Biochemist: What surface does this antibody Fv cover on its target, a bacterial Roadblock/LC7 domain-containing protein?

The target is: MQTLIEDIFAISNDIRYVAVYRDGQLTSTERPGLDNASASESDKYEELIVNPAILTLATQRGNIDCGGCRFILIRYGNFFQYIAPIRGGHISVGIQPLPSP

The starting design is: VH: QVQLVQSGGEVKKPGASVKVSCKASGYSLDDQLFSWVRQAPGQGLEWMGWIIKIFELIKYAQKVQGRVSMTIDTHTSTANMELRSLRSDDTAVYYCAKENVFGPPDGYEPYKNVWGQGTTVTVSS VL: DVVMTQSPLSLPVTLGQPASISCRSSQSLQRSSSNNYLSWFQQRPGQSPRRLIYKASNRDSGVPDRFSGSGSGTDFTLKISRVEAEDVGVYYCMQRVQARRTFGGGTKVEIK

Predicted structure:
Amino acid sequence: MQTLIEDIFAISNDIRYVAVYRDGQLTSTERPGLDNASASESDKYEELIVNPAILTLATQRGNIDCGGCRFILIRYGNFFQYIAPIRGGHISVGIQPLPSP
Amino acid sequence: QVQLVQSGGEVKKPGASVKVSCKASGYSLDDQLFSWVRQAPGQGLEWMGWIIKIFELIKYAQKVQGRVSMTIDTHTSTANMELRSLRSDDTAVYYCAKENVFGPPDGYEPYKNVWGQGTTVTVSS
Amino acid sequence: DVVMTQSPLSLPVTLGQPASISCRSSQSLQRSSSNNYLSWFQQRPGQSPRRLIYKASNRDSGVPDRFSGSGSGTDFTLKISRVEAEDVGVYYCMQRVQARRTFGGGTKVEIK
């Protein structure tokens, strides 16, 4: 789980948050030095309750006639979140890209 | 499986622009990291940039920053690279390549690294 | 940007003998989990590049086991245990420890 998180962070500094929930274990990391980084308890609420529920609903709908759910993309007011199923759980990636030139 | 087929070679004059296209078969491009790499005649590989459409992230090599634009059209499964204000030292074979954003060992499939056949761009007076 | 330096520039080898290629980076390619974000690519004459090794030591699918990668931090090695005729070509290292990726200058492997 820590190796996967690091691989994702290595892609770009615009990746601000990575979480992996797998087989009942949650591992999450934020990029150091963020002024408005989320609290540990809100990350647990998000990854243990919100994201599993959203992913479950989308997967159930997708399994009917849409080929399942490959990922969910959420544009929150202050960041961009990608959520994808993995074996035994999900991965969540928070992204805050630089403004376009 | 996945193949990347690039647009044909082009001859351009200095100051012009070129657009190189890279079409993927069999896969959506929105969750892939798409890279452009060029190779001048007799020279080594030079990374130009990458794009991840779904993350809305792009990174360009410092040398071409300001002259290059990379886009993905998900409807046509086509990645495009445009290089403007061409110079003679932009003469090269331009390659596209893709890889999975999430890779092994914890992923679904091994990291896949697939390259296009290359597009020769010649910039001459 | 991270500067990648390869040696040698040209490597004549005898069929069946080992070959070793060096890559050095101007900055560490290692992150906190001890992963080293270095890849090795092969370009056979007239062909597109092909990745052989990712994260310093992991072979891509379909790459023969005579290819192995090692090293950490700033010093990395690609080894071919027994060179075959199909191994002729130019080999490049590349770092992806930073978003701006950079290639080494290349090492040409040729048969004596």

Structural biologist: It covers a helix bearing acidic and nonpolar residues, a hydrophobic patch on neighbouring strands, and nearby loops. All structures and binding effects here are predicted, not measured. Numbering is sequential along each chain; antibody residues are marked heavy or light, and the rest are the target's.

Biochemist: The first step changes heavy serine 28 to aspartate and heavy isoleucine 54 to alanine. What happens?

Structural biologist: The pair is predicted to boost binding and becomes the current lead. Heavy Asp28 forms a salt bridge with Arg70, which serine only grazes, while heavy Asp31 loses its own. Heavy Ala54 gives up Leu73 but still meets Phe71 and Tyr82, where a small side chain may fit more easily. Either change could be responsible.

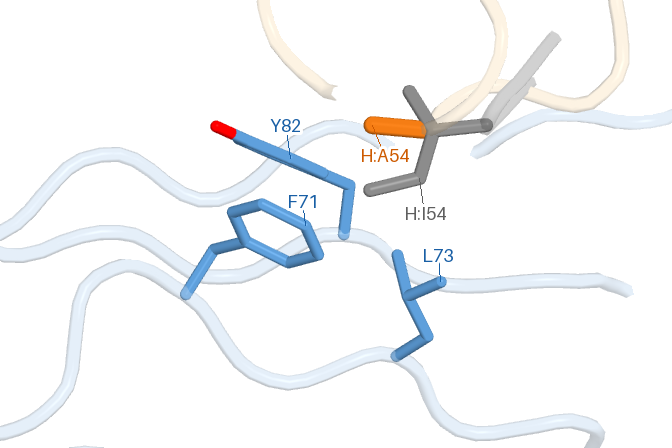
Heavy isoleucine 54 to alanine beside Phe71, Leu73 and Tyr82, with the old side chain gray, the new one orange and target residues blue. The close-ups each come from a single predicted structure, whose polar contacts are dashed; a bond that most other predictions lack is treated as absent in the text.

Biochemist: What about heavy aspartate 28 to tyrosine, heavy phenylalanine 102 to arginine and light tyrosine 37 to asparagine?

Structural biologist: Predicted binding is far weaker, with no reliable placement. In the current lead, heavy Phe102 lies against Ile8, Tyr82, Ile91 and Val93, a greasy patch probably unsuited to a charge. Light Tyr37's hydrogen bonds to Glu6 and Asp7 and heavy Asp28's salt bridge are also at stake.

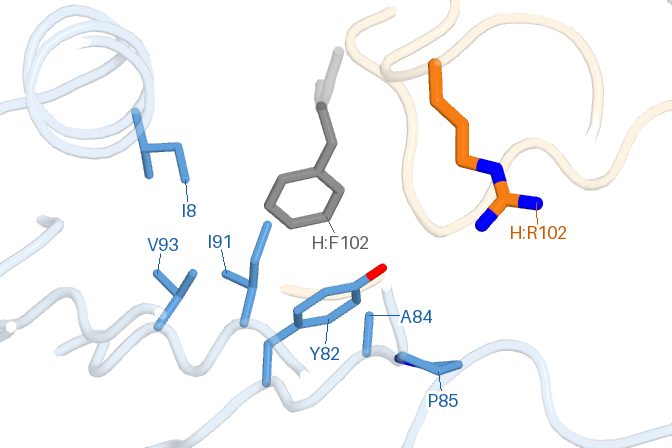
Heavy phenylalanine 102 to arginine, overlaid on the earlier pose, near Ile8, Tyr82, Ile91 and Val93.

Biochemist: And heavy aspartate 31 to glycine with heavy phenylalanine 55 to tyrosine?

Structural biologist: That is expected to hurt. Heavy Gly31 loses aspartate's contact with Tyr82. Heavy Tyr55 keeps the ring's neighbours, Ile15, Tyr82, Val93 and Ile95, but may pay for bringing a hydroxyl among them.

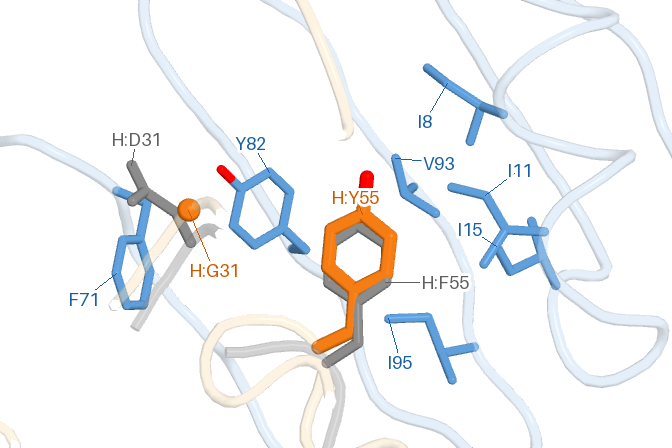
Heavy phenylalanine 55 to tyrosine and heavy aspartate 31 to glycine, with Ile15, Tyr82, Val93 and Ile95.

Biochemist: Next come heavy isoleucine 52 to arginine, heavy leucine 57 to glutamine and light tyrosine 37 to threonine.

Structural biologist: Predicted affinity is much lower, and the pose is uncertain. Heavy Ile52 normally brushes Ile11 and heavy Leu57 rests on Asp14 and Ile95, so polar replacements may suit poorly. Light Thr37 is probably too short for tyrosine's bonds to the helix.

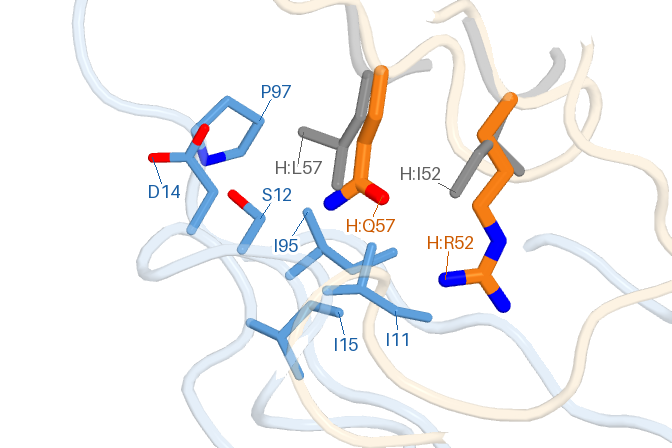
Heavy leucine 57 to glutamine and heavy isoleucine 52 to arginine, overlaid on the earlier pose, near Ile11, Asp14 and Ile95.

Biochemist: How about heavy isoleucine 52 to leucine with heavy alanine 54 to isoleucine?

Structural biologist: This is expected to be a much weaker binder. Both positions keep their neighbours, but heavy Asp30 loses Phe71, light Ala99 loses Ser12, and light Arg96 loses a hydrogen bond to the Asp7 backbone. Extra bulk against Phe71 and Tyr82 may shift the antibody, though neither change is isolated.

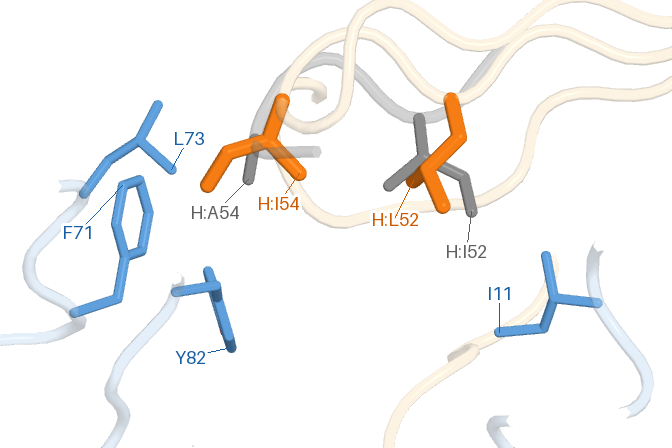
Heavy alanine 54 to isoleucine and heavy isoleucine 52 to leucine, with Ile11, Phe71, Leu73 and Tyr82.

Biochemist: What follows from heavy leucine 57 to methionine and light alanine 99 to valine?

Structural biologist: They are predicted to diminish binding sharply. No dependable pose emerges to explain it. Perhaps the longer heavy Met57 fits badly by Asp14 and Ile95, or light Val99 crowds Ser12.

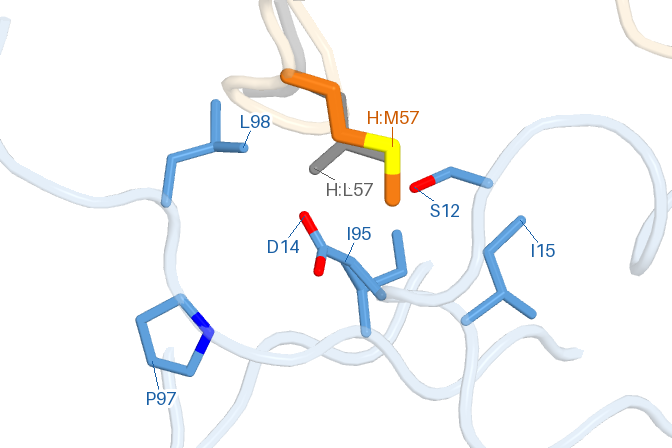
Heavy leucine 57 to methionine near Asp14, Ile95 and Pro97.

Biochemist: And heavy proline 105 to leucine with light arginine 31 to phenylalanine?

Structural biologist: Predicted binding is stronger, and both are carried forward. Heavy Leu105 trades proline's contact with Arg22 for the nonpolar Leu4, Ile86 and Ile91. Light Phe31 keeps Ala10, swaps Glu6 for Phe9, and removes a positive charge near the target's Arg31. Better hydrophobic matching and less repulsion may both contribute, although light Tyr37 loses its bond to Glu6.

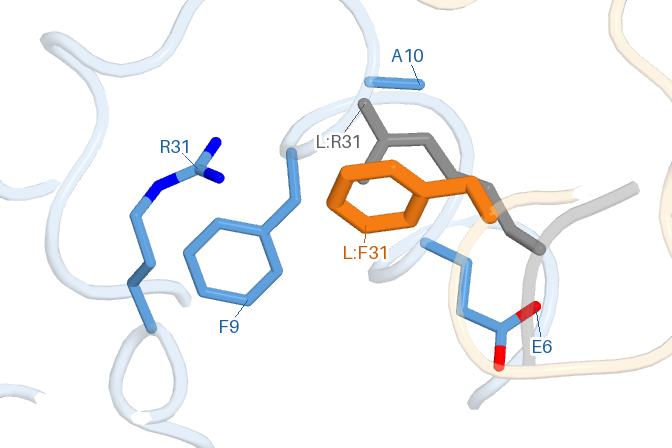
Light arginine 31 to phenylalanine beside the target's Glu6, Phe9, Ala10 and Arg31.

Biochemist: The next step takes heavy aspartate 31 to glutamate, heavy isoleucine 52 to leucine and heavy phenylalanine 102 to leucine.

Structural biologist: Together they are expected to help, and all enter the current lead. Where aspartate only skims Tyr82, heavy Glu31 hydrogen-bonds to it, touches Phe71 and pairs with Arg70, plausibly through its longer reach. Heavy Leu52 stays marginal at Ile11, and heavy Leu102 retains only Tyr82. Elsewhere, heavy Lys59 gains a salt bridge to Asp14. The credit cannot be divided.

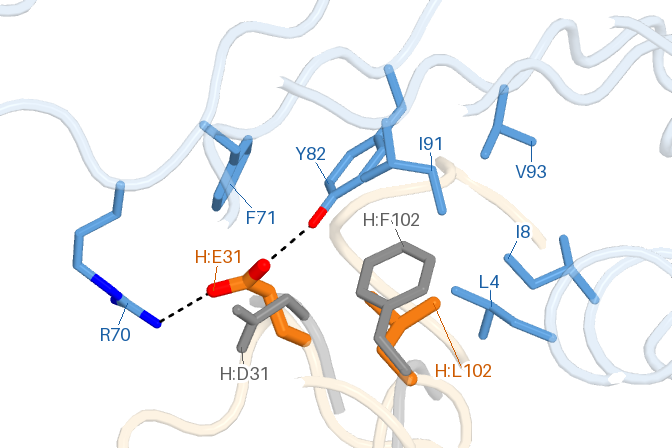
Heavy phenylalanine 102 to leucine and heavy aspartate 31 to glutamate, with Ile8, Arg70, Phe71 and Tyr82.

Biochemist: What about heavy glutamate 99 to threonine, heavy glycine 107 to aspartate and light tyrosine 37 to arginine?

Structural biologist: Predicted affinity is lower. Light Arg37 forms a salt bridge with Asp7 but loses tyrosine's packing there and its hydrogen bonds to that side chain and backbone. Opposite charge may not replace such a fit. Neither heavy position holds the target before or after, though indirect effects are possible.

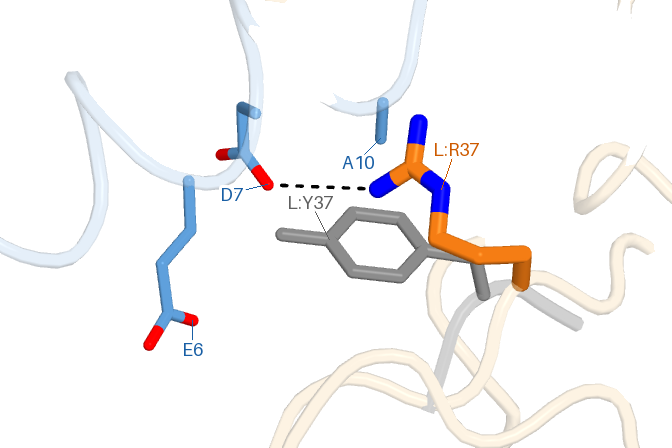
Light tyrosine 37 to arginine beside Glu6, Asp7 and Ala10.

Biochemist: And heavy leucine 57 to tyrosine with light alanine 99 to proline?

Structural biologist: They are expected to hurt badly, and the new contacts cannot be placed with confidence. A ring may be too bulky by Asp14 and Ile95, or proline may distort the light loop that meets Ser12.

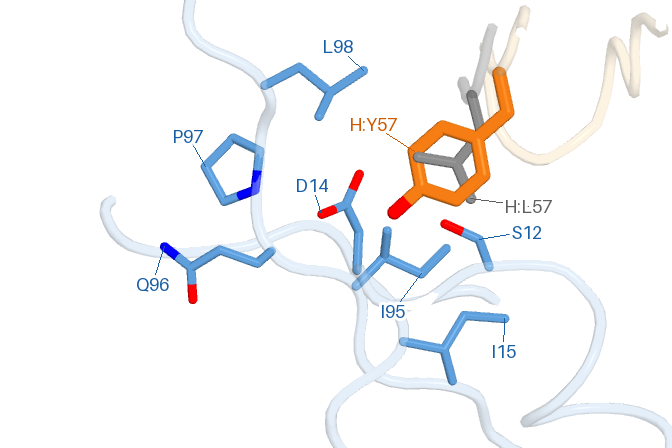
Heavy leucine 57 to tyrosine near Asp14, Ile15 and Ile95.

Biochemist: How do heavy alanine 54 to glycine and heavy lysine 59 to threonine fare?

Structural biologist: This pair is predicted to diminish binding. Without its methyl group, heavy Gly54 hardly reaches Phe71 and Tyr82, and heavy Thr59 loses the salt bridge to Asp14. Heavy Glu31's bond to Tyr82 also goes. Any of these losses could matter.

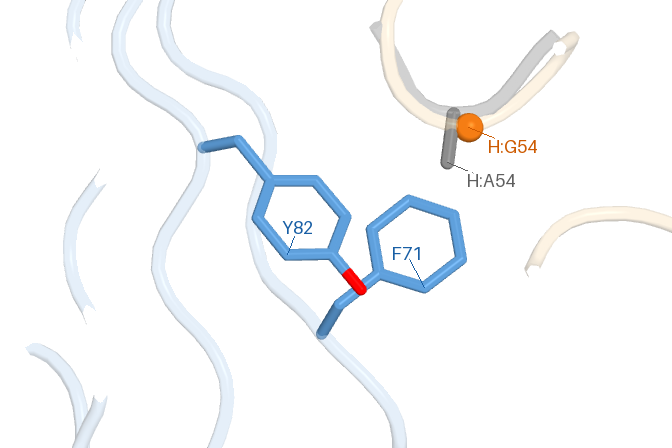
Heavy alanine 54 to glycine beside Phe71 and Tyr82.

Biochemist: What of heavy leucine 57 to phenylalanine and heavy proline 104 to isoleucine?

Structural biologist: Predicted binding is much weaker. Yet heavy Phe57 adds Ile11, Ser12, Ile15 and Pro99 to its contacts, and heavy Ile104 extends beyond Leu4 to Ile86 and Ile91. Meanwhile heavy Trp50 loses Ile11 and Ser12, so the new ring may displace it. Touching more of the target need not mean fitting better.

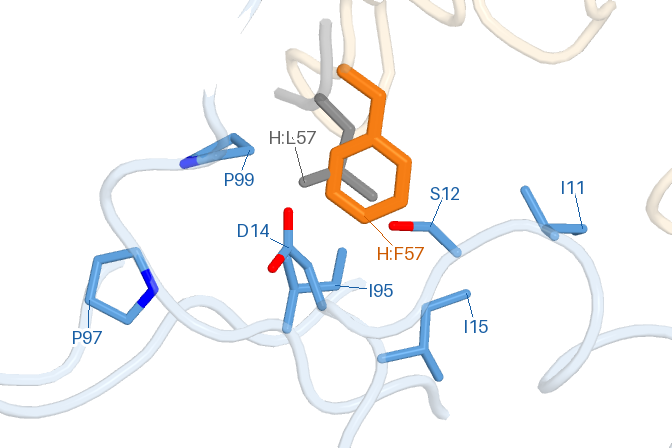
Heavy leucine 57 to phenylalanine among Ile11, Ser12, Asp14, Ile15 and Ile95.

Biochemist: Next are heavy aspartate 28 to asparagine and heavy aspartate 106 to glycine.

Structural biologist: Predicted affinity is about the same, so the current lead stays. Heavy Asn28 replaces the salt bridge to Arg70 with a hydrogen bond, which may suffice. Heavy position 106 has no lasting contact either way.

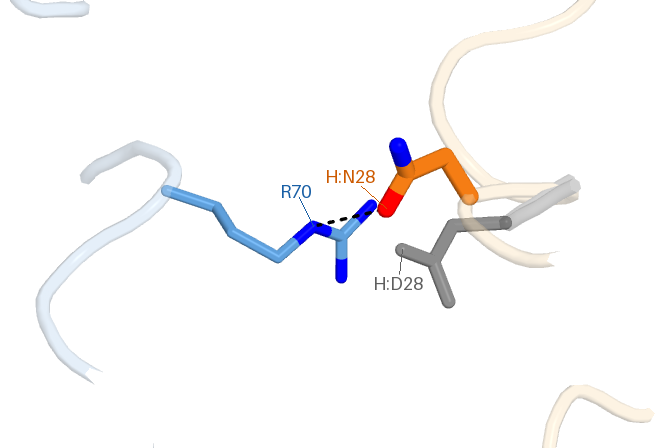
Heavy aspartate 28 to asparagine beside Arg70.

Biochemist: And heavy aspartate 28 to glycine with heavy tyrosine 111 to asparagine?

Structural biologist: Expected binding is essentially unchanged, and neither is kept. Heavy Gly28 nearly lets go of Arg70, and heavy Asn111 loses tyrosine's hydrogen bond and packing with Asp7. Those contacts seem dispensable, perhaps because both target residues have other partners.

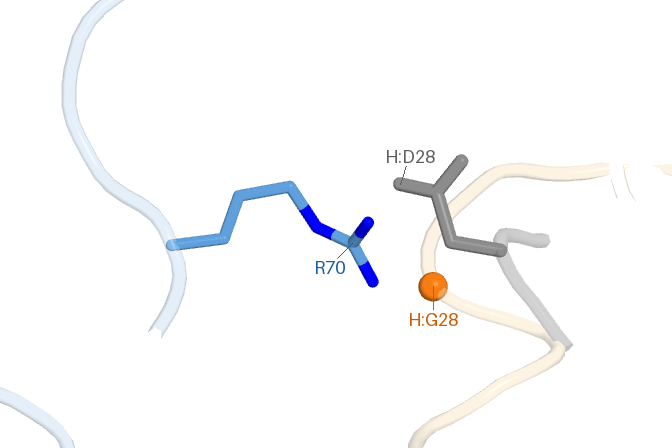
Heavy aspartate 28 to glycine beside Arg70.

Biochemist: What about heavy leucine 33 to tyrosine, again with heavy tyrosine 111 to asparagine?

Structural biologist: That is expected to be a far weaker binder. Heavy Tyr33 loses leucine's faint touch on Ile11, heavy Asn111 again leaves Asp7, and heavy Asp28's salt bridge and heavy Pro104's contact with Leu4 disappear. The previous step tolerates heavy Asn111, so suspicion falls on heavy Tyr33, but the contacts do not explain so large a drop.

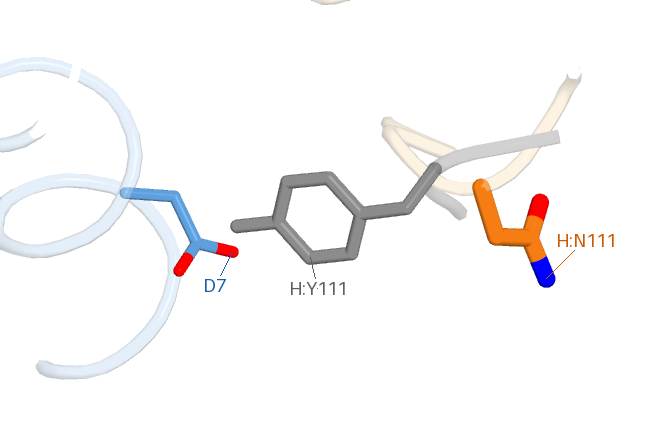
Heavy tyrosine 111 to asparagine beside Asp7.

Biochemist: Which design comes out best overall?

Structural biologist: The one from the eighth step, carrying heavy Asp28, Glu31, Leu52, Ala54, Leu102 and Leu105, plus light Phe31. Its predicted binding is far stronger than the starting design's, with moderate confidence in the interface.

Its sequence is: VH: QVQLVQSGGEVKKPGASVKVSCKASGYDLDEQLFSWVRQAPGQGLEWMGWILKAFELIKYAQKVQGRVSMTIDTHTSTANMELRSLRSDDTAVYYCAKENVLGPLDGYEPYKNVWGQGTTVTVSS VL: DVVMTQSPLSLPVTLGQPASISCRSSQSLQFSSSNNYLSWFQQRPGQSPRRLIYKASNRDSGVPDRFSGSGSGTDFTLKISRVEAEDVGVYYCMQRVQARRTFGGGTKVEIK

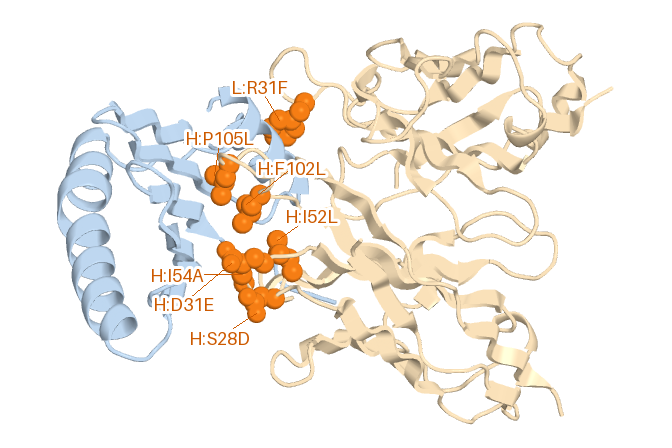
The whole final complex, with the target pale blue, the binder pale orange and side chains that differ from the start as orange spheres.

Biochemist: So what does this target want from a binder?

Structural biologist: On the strands, the predictions favor nonpolar side chains of the right size: a small heavy Ala54 against Phe71 and Tyr82, an aromatic heavy Phe55 in the hydrophobic patch, and heavy Leu57 by Ile95. Around them, they favor acids near Arg70, including heavy Asp30 and Glu31, and a positive heavy Lys59 facing Asp14. Along the helix, they favor rings at heavy Trp50, light Phe31 and light Tyr37, with light Ser32, Ser33 and Asn35 hydrogen-bonding to Glu6 and light Lys55 pairing with Asp7.

They disfavor replacing heavy Leu57 or light Tyr37, making heavy Ala54 larger or smaller, enlarging heavy Leu33 or light Ala99, and putting a charge at heavy position 102. Each warning rests on combined changes, so blame on any single residue remains an inference.